A lone tyrosine is the only aromatic residue on the surface we are looking at, a patch where several strands lie beside a helix. It belongs to our target, RuvC from Chlorobaculum parvum, an endonuclease that cuts DNA crossover junctions. Our binder is a nanobody of 119 residues.

Here is the target: MIVLGVDPGSRKTGYGVIAEAEGRLSVLGCGLIRPAASGTLHERIGQLCSGLEEVIANMKPEAVALETAFVGRNVRSALILGQVRGAVLATVIKLGLPVREYAPREIKLAVTGTGAARKEQVASMLPRLLGLEEAPKPLDVTDALGIAYCDLSRGASLTGHCGMTGSGKSRSKGWAAFVDAHPELLA

And here is the starting nanobody: EVQLLESGGGLVQPGGSLRLSCAASGRAFPKFTFAWFRQAPGKERELVSEINPKGSTYYADSVKGRFTISRDNSKNTLYLQMNSLKPEDTAVYYCNARRKTKTIDFDYWGQGTLVTVSS

The two are predicted to dock like this:
């Protein structure tokens, strides 16, 4: 299962692509889409959509995950984000991909075990879950990976709350259970 | 389409050699900076070697003189020649490709190939 997470923004949009196979997660790609700073909002949205199409063509995700939109305190920023999100959704749907949305609390819960986590706590935990040396910079990229991680965790966990795979005895060891389920990684 | 597929991993005795390959699809191969990373069980993923589009190379101190990174733009393939292998070189080796354009950053990874160095 290959999922593209997107963290939309008019000046920077983060993307992260994660594959899940037999309980193992692998980051296939990540980065930023940075429309030209001198462009109008509409020009930047167009460049964002073109960049997203290129990522989708390159990585062939099976689904796209987004964070649900919430109306913030700044109406102007909320309207701009709404335009950006609408364009992202249209692009993805026209390419024939399913879209799944997650609340910020769901993403935080999936990554940290608590829906009350701060963004910095999510960023500190996510590299260990994905086998990365450090959180990708800037946070927009890390946020996009967290969204994709949440989607894959929800698809795997709702019927078997025991986590990634393996026997019940190995669950107390987390990483050890993953390694036991994937002996090819050791040999 | 850009995909990275590693090969050439396996079991080898200390002092032996292996050559890792990373096949990359896509017409932009010459514009990417490529790297090899490795991750031993229970350890963080670490940079092993890197080669930029102009052919400039970097090596981690632990592999200098033993490993050689190279790229063949005509075959869209990245290589890591690993000589004088030690047990501490045992890890999953990952191919990485990075590129920045005016409007988009790319940071792509392969799924890895296992190298085991033991008697």
């Amino acid at each position: 299962m290959i999922v593209l997470g997107v963290d939309p923004g008019s000046r920077k949009t983060g993307y992260g692509v994660i594959a899940e196979a037999e309980g193992r997660l692998s980051v296939l790609g990540c980065g930023l889409i940075r429309p030209a700073a001198s462009g109008t909002l509409h020009e930047r949205i167009g460049q964002l959509c073109s960049g997203l199409e290129e990522v989708i063509a390159n990585m062939k995700p099976e689904a796209v995950a987004l964070e649900t939109a919430f109306v913030g305190r700044n109406v102007r920023s909320a309207l701009i984000l709404g335009q950006v999100r609408g364009a992202v959704l249209a692009t993805v749907i026209k390419l024939g991909l399913p879209v799944r949305e997650y609340a910020p609390r769901e993403i935080k819960l999936a990554v940290t075990g608590t829906g009350a986590a701060r963004k910095e706590q999510v960023a500190s935990m996510l590299p260990r879950l994905l086998g990365l040396e450090e959180a990708p910079k800037p946070l927009d990229v890390t946020d996009a990976l967290g969204i994709a991680y949440c989607d894959l965790s929800r698809g795997a966990s709702l019927t078997g709350h025991c986590g990634m795979t393996g026997s019940g005895k190995s669950r107390s060891k987390g990483w050890a259970a993953f390694v036991d389920a994937h002996p090819e990684l050791l040999a | 389409e850009v995909q990275l597929l590693e090969s050439g991993g396996g079991l080898v005795q200390p002092g032996g050699s292996l050559r890792l390959s990373c096949a990359a699809s896509g017409r932009a191969f010459p514009k990417f900076t490529f790297a090899w990373f490795r991750q031993a069980p229970g350890k963080e993923r670490e940079l092993v070697s890197e080669i930029n589009p102009k052919g400039s190379t970097y090596y981690a101190d632990s592999v200098k003189g033993r490993f050689t990174i190279s790229r063949d733009n005509s075959k869209n393939t990245l290589y890591l020649q690993m000589n004088s292998l030690k047990p501490e070189d045992t890890a999953v080796y990952y191919c990485n490709a990075r590129r920045k354009t005016k409007t988009i950053d790319f940071d792509y990874w392969g799924q890895g190939t296992l190298v085991t160095v033991s008697s």

Every structure here, and every gain or loss of binding, is computed rather than measured. Numbering runs sequentially along each chain, not by an antibody scheme.

That tyrosine is the target's Y15. The nanobody's CDR3 loop runs past it like an extra strand, with binder T103, D105, D107 and the framework's W109 pairing backbone to backbone with target R34, L32, C30 and L28. Each variant is made from, and compared with, the best design so far, which we call the baseline.

We begin with Y108M, at the end of CDR3, where the binder's tyrosine hydrogen-bonds to N58 and rests against M59 on the target helix. For this variant, the interface is predicted to hold better. Methionine gives up the hydrogen bond but stays against M59, and binder F106 now reaches target N58. A flexible, nonpolar side chain may let the nearby ring settle against the helix. Y108M joins the baseline.

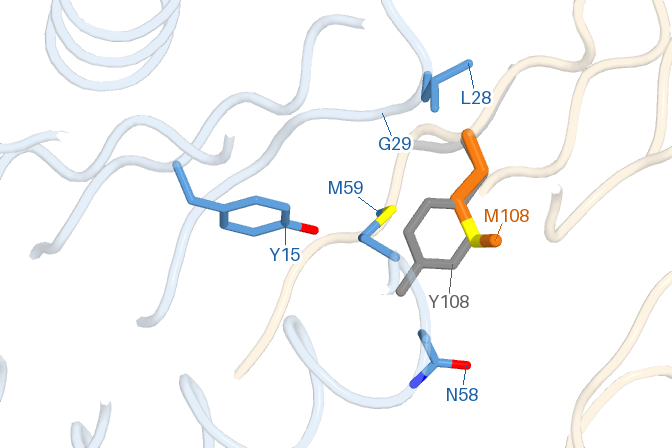
The Y108M swap near target Y15, N58 and M59, with the old side chain gray, the new one orange and target residues blue. The close-ups each come from a single predicted structure, whose polar contacts are dashed; the text counts only contacts that most of the models share.

Next comes F106W. The binder's phenylalanine lies against E54 and N58 of the same helix. In the model, the F106W variant binds the target better. Tryptophan keeps those partners and adds target V55 and M59, so its broader ring probably covers more of the helix's nonpolar surface. We carry W106 forward along with M108.

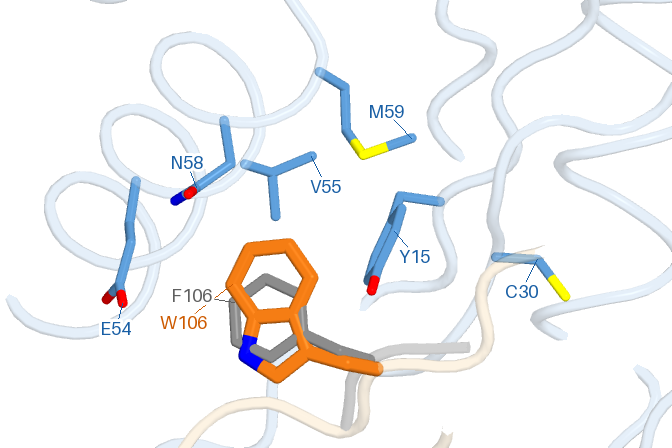
The F106W swap beside target E54, V55, N58 and M59.

Now take W106R, which puts arginine where that tryptophan spans target E54, V55, N58 and M59. The computed result is far weaker binding. No reliable arrangement of the complex emerges, so we have no contacts to read. A charged, flexible chain is plausibly a poor substitute for a broad ring over valine and methionine.

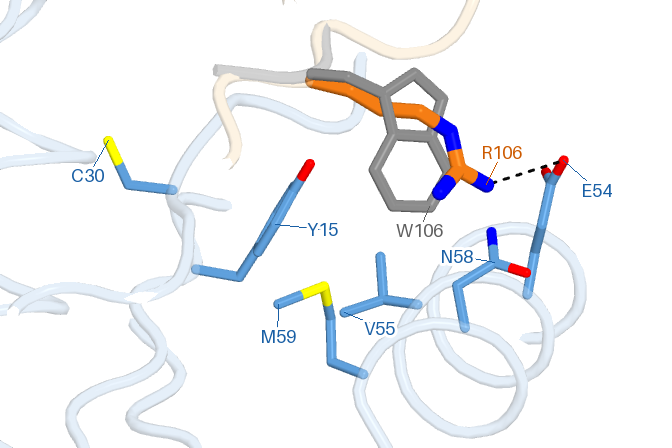
The W106R swap with target Y15, E54, V55, N58 and M59.

W106L offers the same stretch of helix a leucine. Introducing it is expected to lower binding sharply. Leucine only grazes the tryptophan's partners, along with target Y15 and C30. Elsewhere, binder Q3 meets target N58 and binder R99 forms a salt bridge with target E54, without making up the loss. Being hydrophobic seems insufficient when the side chain lacks reach.

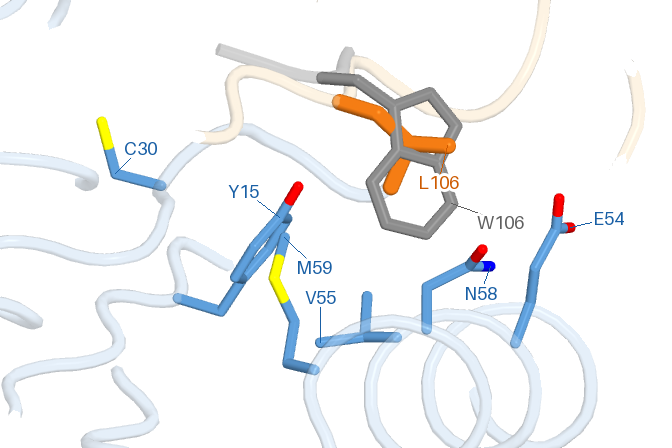
The W106L swap among target Y15, C30, E54, V55, N58 and M59.

W106I replaces the helix-spanning ring with isoleucine, which branches close to the backbone. All told, this variant is predicted to bind much more weakly. Isoleucine holds on to target E54 alone. Binder Q3 reaches target N58 and M59, and the R99 salt bridge appears again, but binder R45 loses its hydrogen bond to the backbone of target G131. Binder D105 and D107 also stop packing against target L32 and C30. A poor fit here apparently shifts the wider interface.

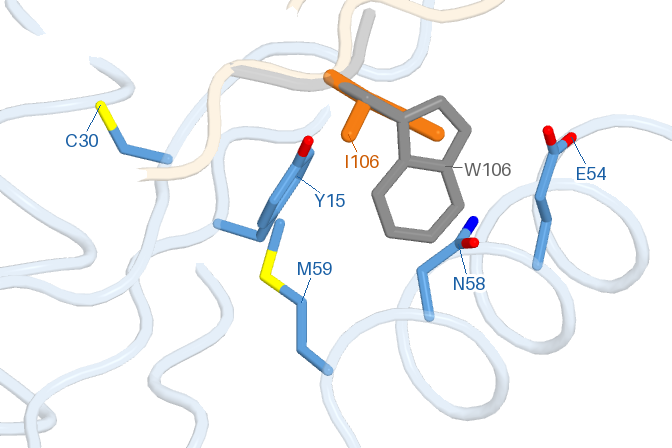
The W106I swap near target E54, N58 and M59, with the old binder laid onto the new pose.

Keeping the tryptophan, we turn to I104Q. This CDR3 isoleucine nestles against target Y15, G51 and E54, between strand and helix. Modelled in the complex, the variant appears to be a far weaker binder. Glutamine touches target I33 and G51 and hydrogen-bonds to the G51 backbone, but no longer lies against Y15 or E54. The new bond probably cannot repay the cost of putting a polar amide where a hydrocarbon fitted.

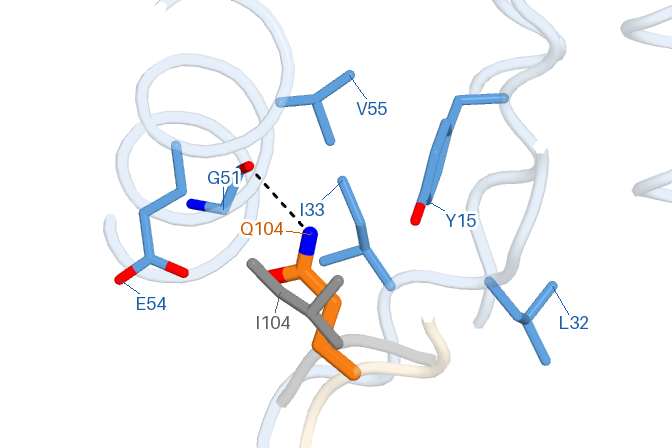
The I104Q swap with target Y15, I33, G51 and E54.

One step along is D105Y. The binder's aspartate makes a salt bridge with target R34 and leans on L32, while its backbone hydrogen-bonds to Y15 and L32. For this variant, the predicted interface is far weaker. The backbone bonds survive, but the salt bridge and the packing against L32 go. A bulky ring may simply be unable to lie snugly along this strand.

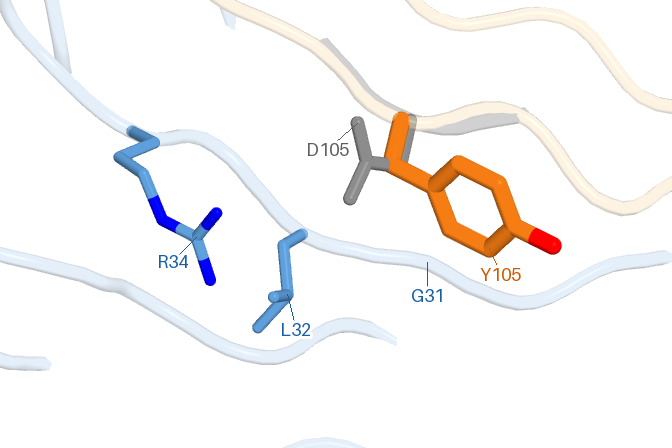
The D105Y swap beside target G31, L32 and R34.

K102Y takes us further back in CDR3, to a lysine that only brushes target R34. The K102Y variant is predicted to bind the target worse. Tyrosine brushes R34 just as lightly, so the contacts do not explain the drop. The baseline keeps its lysine.

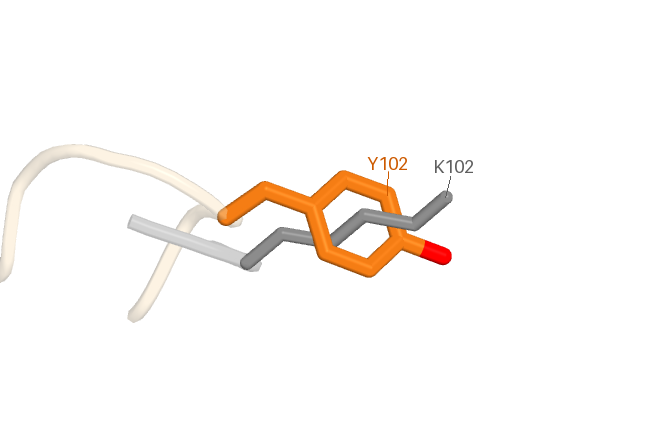
The K102Y swap, with the old binder laid onto the new pose and no target residue near enough to draw.

With D105S we return to the aspartate that pairs with target R34 and leans on L32. The computation gives essentially unaltered binding. Serine keeps the backbone bonds to target Y15 and L32, loses the salt bridge and the packing, and adds a hydrogen bond to the L32 backbone. So the salt bridge looks replaceable, at least by a small polar residue that finds a bond of its own. With no clear gain, D105 stays.

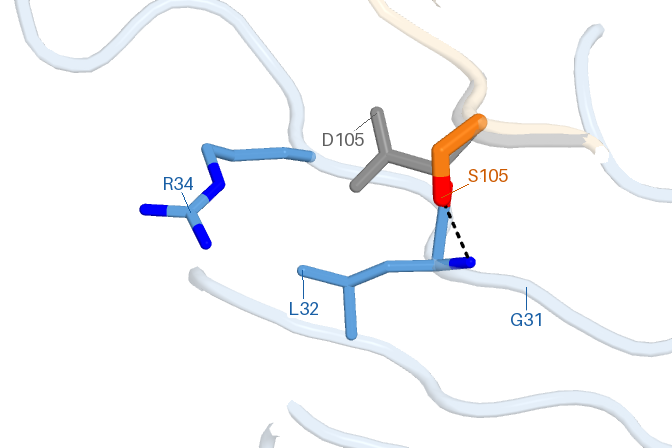
The D105S swap beside target G31, L32 and R34.

W106Y tries a different aromatic ring where the binder's tryptophan covers target E54, V55, N58 and M59. Introducing it is predicted to lower binding. Tyrosine hydrogen-bonds to E54 but loses the broad contact with the helix. The drop is smaller than with arginine, leucine or isoleucine, which suggests that a flat ring helps and a wider one helps more. W106 remains.

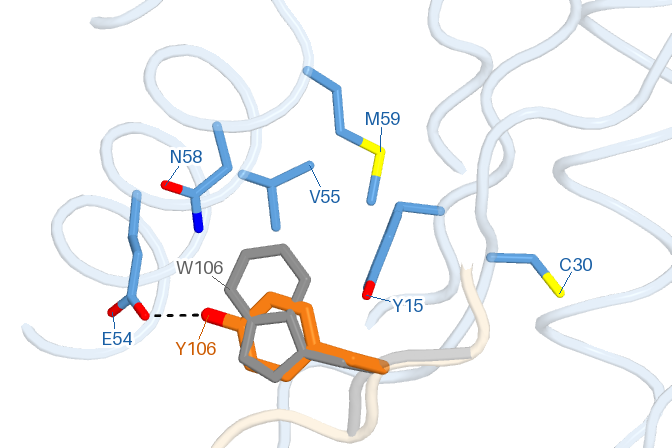
The W106Y swap beside target E54, V55, N58 and M59.

Consider K100D, which reverses the charge of another CDR3 lysine in glancing contact with target R34. Overall, this variant is expected to bind far more weakly, and the complex can no longer be placed with confidence. So faint a contact cannot account for that. Perhaps the lysine matters to the loop's own shape or charge balance.

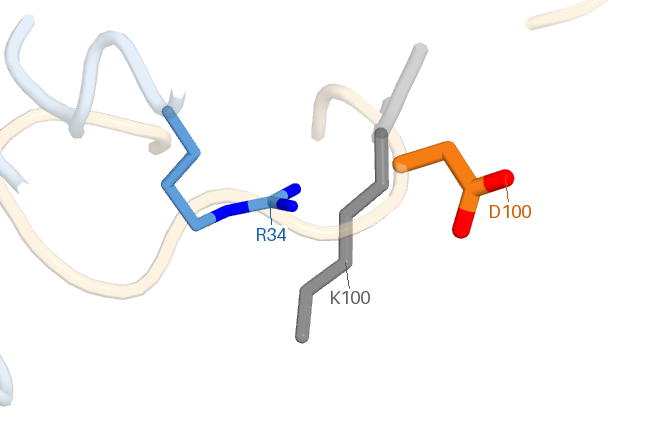
The K100D swap near target R34, with the variant laid onto the earlier design's pose.

That lysine's neighbour in the binder, a threonine that also skims target R34, is the site of T101W. Modelled with the target, this variant is seemingly a far weaker binder. Again there is no trustworthy picture of the complex. We can only suppose that the compact, branched threonine supports a loop shape that tryptophan does not.

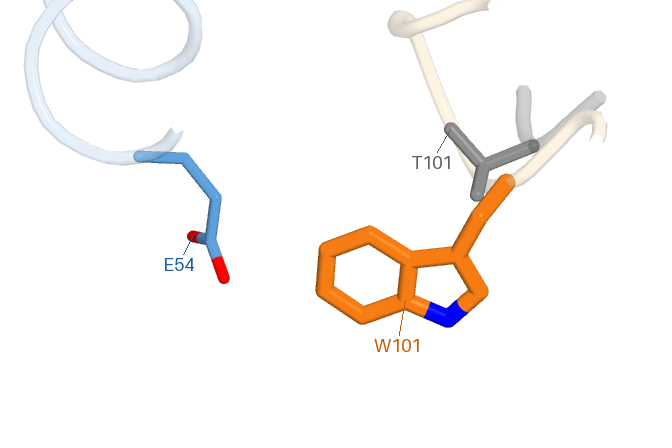
The T101W swap with target E54.

R99L removes a charge from CDR3, at an arginine with no lasting target contact in the baseline. For this variant, the interface is predicted to hold about as well. Leucine finds no steady partner either, which suggests that this side chain contributes little to the interface. We keep R99.

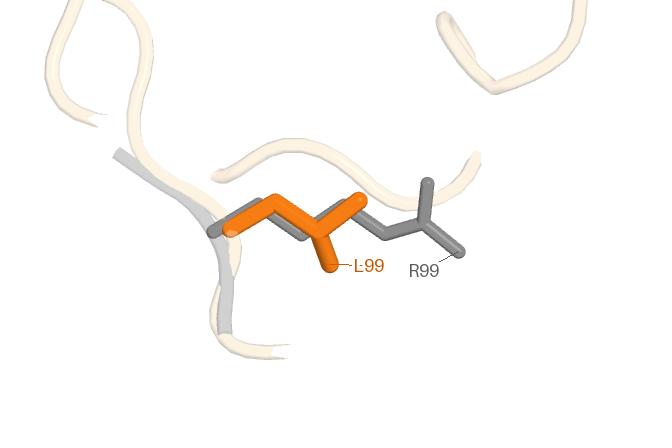
The R99L swap, with no target residue near enough to draw.

T101N puts asparagine in place of the threonine that skims target R34. In the model, the T101N variant binds the target worse. Asparagine makes no consistent contact with the target, though losing so light a touch explains little. Since a residue of similar size and polarity also falls short, threonine's branched shape may be what suits the loop. T101 stays.

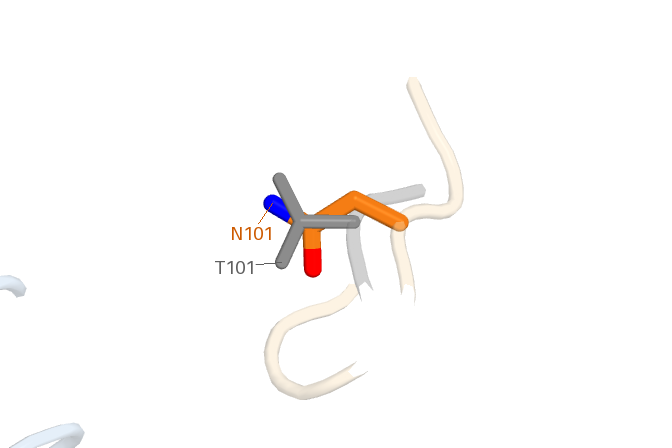
The T101N swap, with no target residue close enough to appear.

D107N neutralizes the binder aspartate that lies against target C30 and pairs with its backbone. The computed result is tighter binding. Asparagine keeps both interactions, so the contacts alone do not explain the gain. A neutral amide may be easier than a charged carboxylate to shield from water at this spot. N107 joins the baseline.

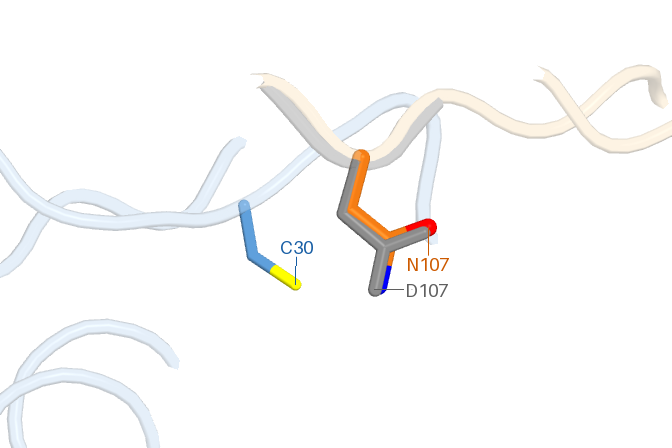
The D107N swap beside target C30.

The best design therefore carries Y108M, F106W and D107N. It is predicted to bind far better than the start, with moderate confidence in the modelled interface.

Here is its sequence: EVQLLESGGGLVQPGGSLRLSCAASGRAFPKFTFAWFRQAPGKERELVSEINPKGSTYYADSVKGRFTISRDNSKNTLYLQMNSLKPEDTAVYYCNARRKTKTIDWNMWGQGTLVTVSS

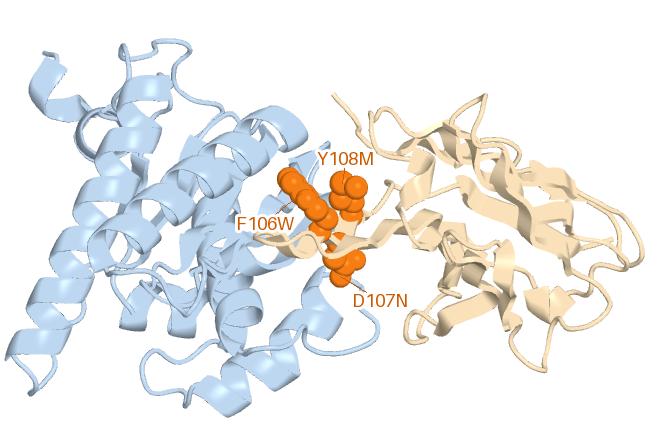
The whole final complex, with the target pale blue, the binder pale orange and the changed side chains W106, N107 and M108 as orange spheres.

So what does this target want? The predictions favor a CDR3 that pairs like a strand with target L28 through R34, supported by framework W109 and by framework R45 against target G131. Facing the helix, they favor nonpolar binder side chains: isoleucine at 104, a broad tryptophan at 106 and methionine at 108. Along the strand, they favor a small polar residue at 105, aspartate or serine, and neutral asparagine at 107.

Binder position 99 tolerates leucine, but K100, T101 and K102 fare better than the replacements tried, despite their sparse contacts. The predictions argue most strongly against a nonaromatic residue at 106, a polar amide at 104, a bulky ring at 101 or 105, and a reversed charge at 100.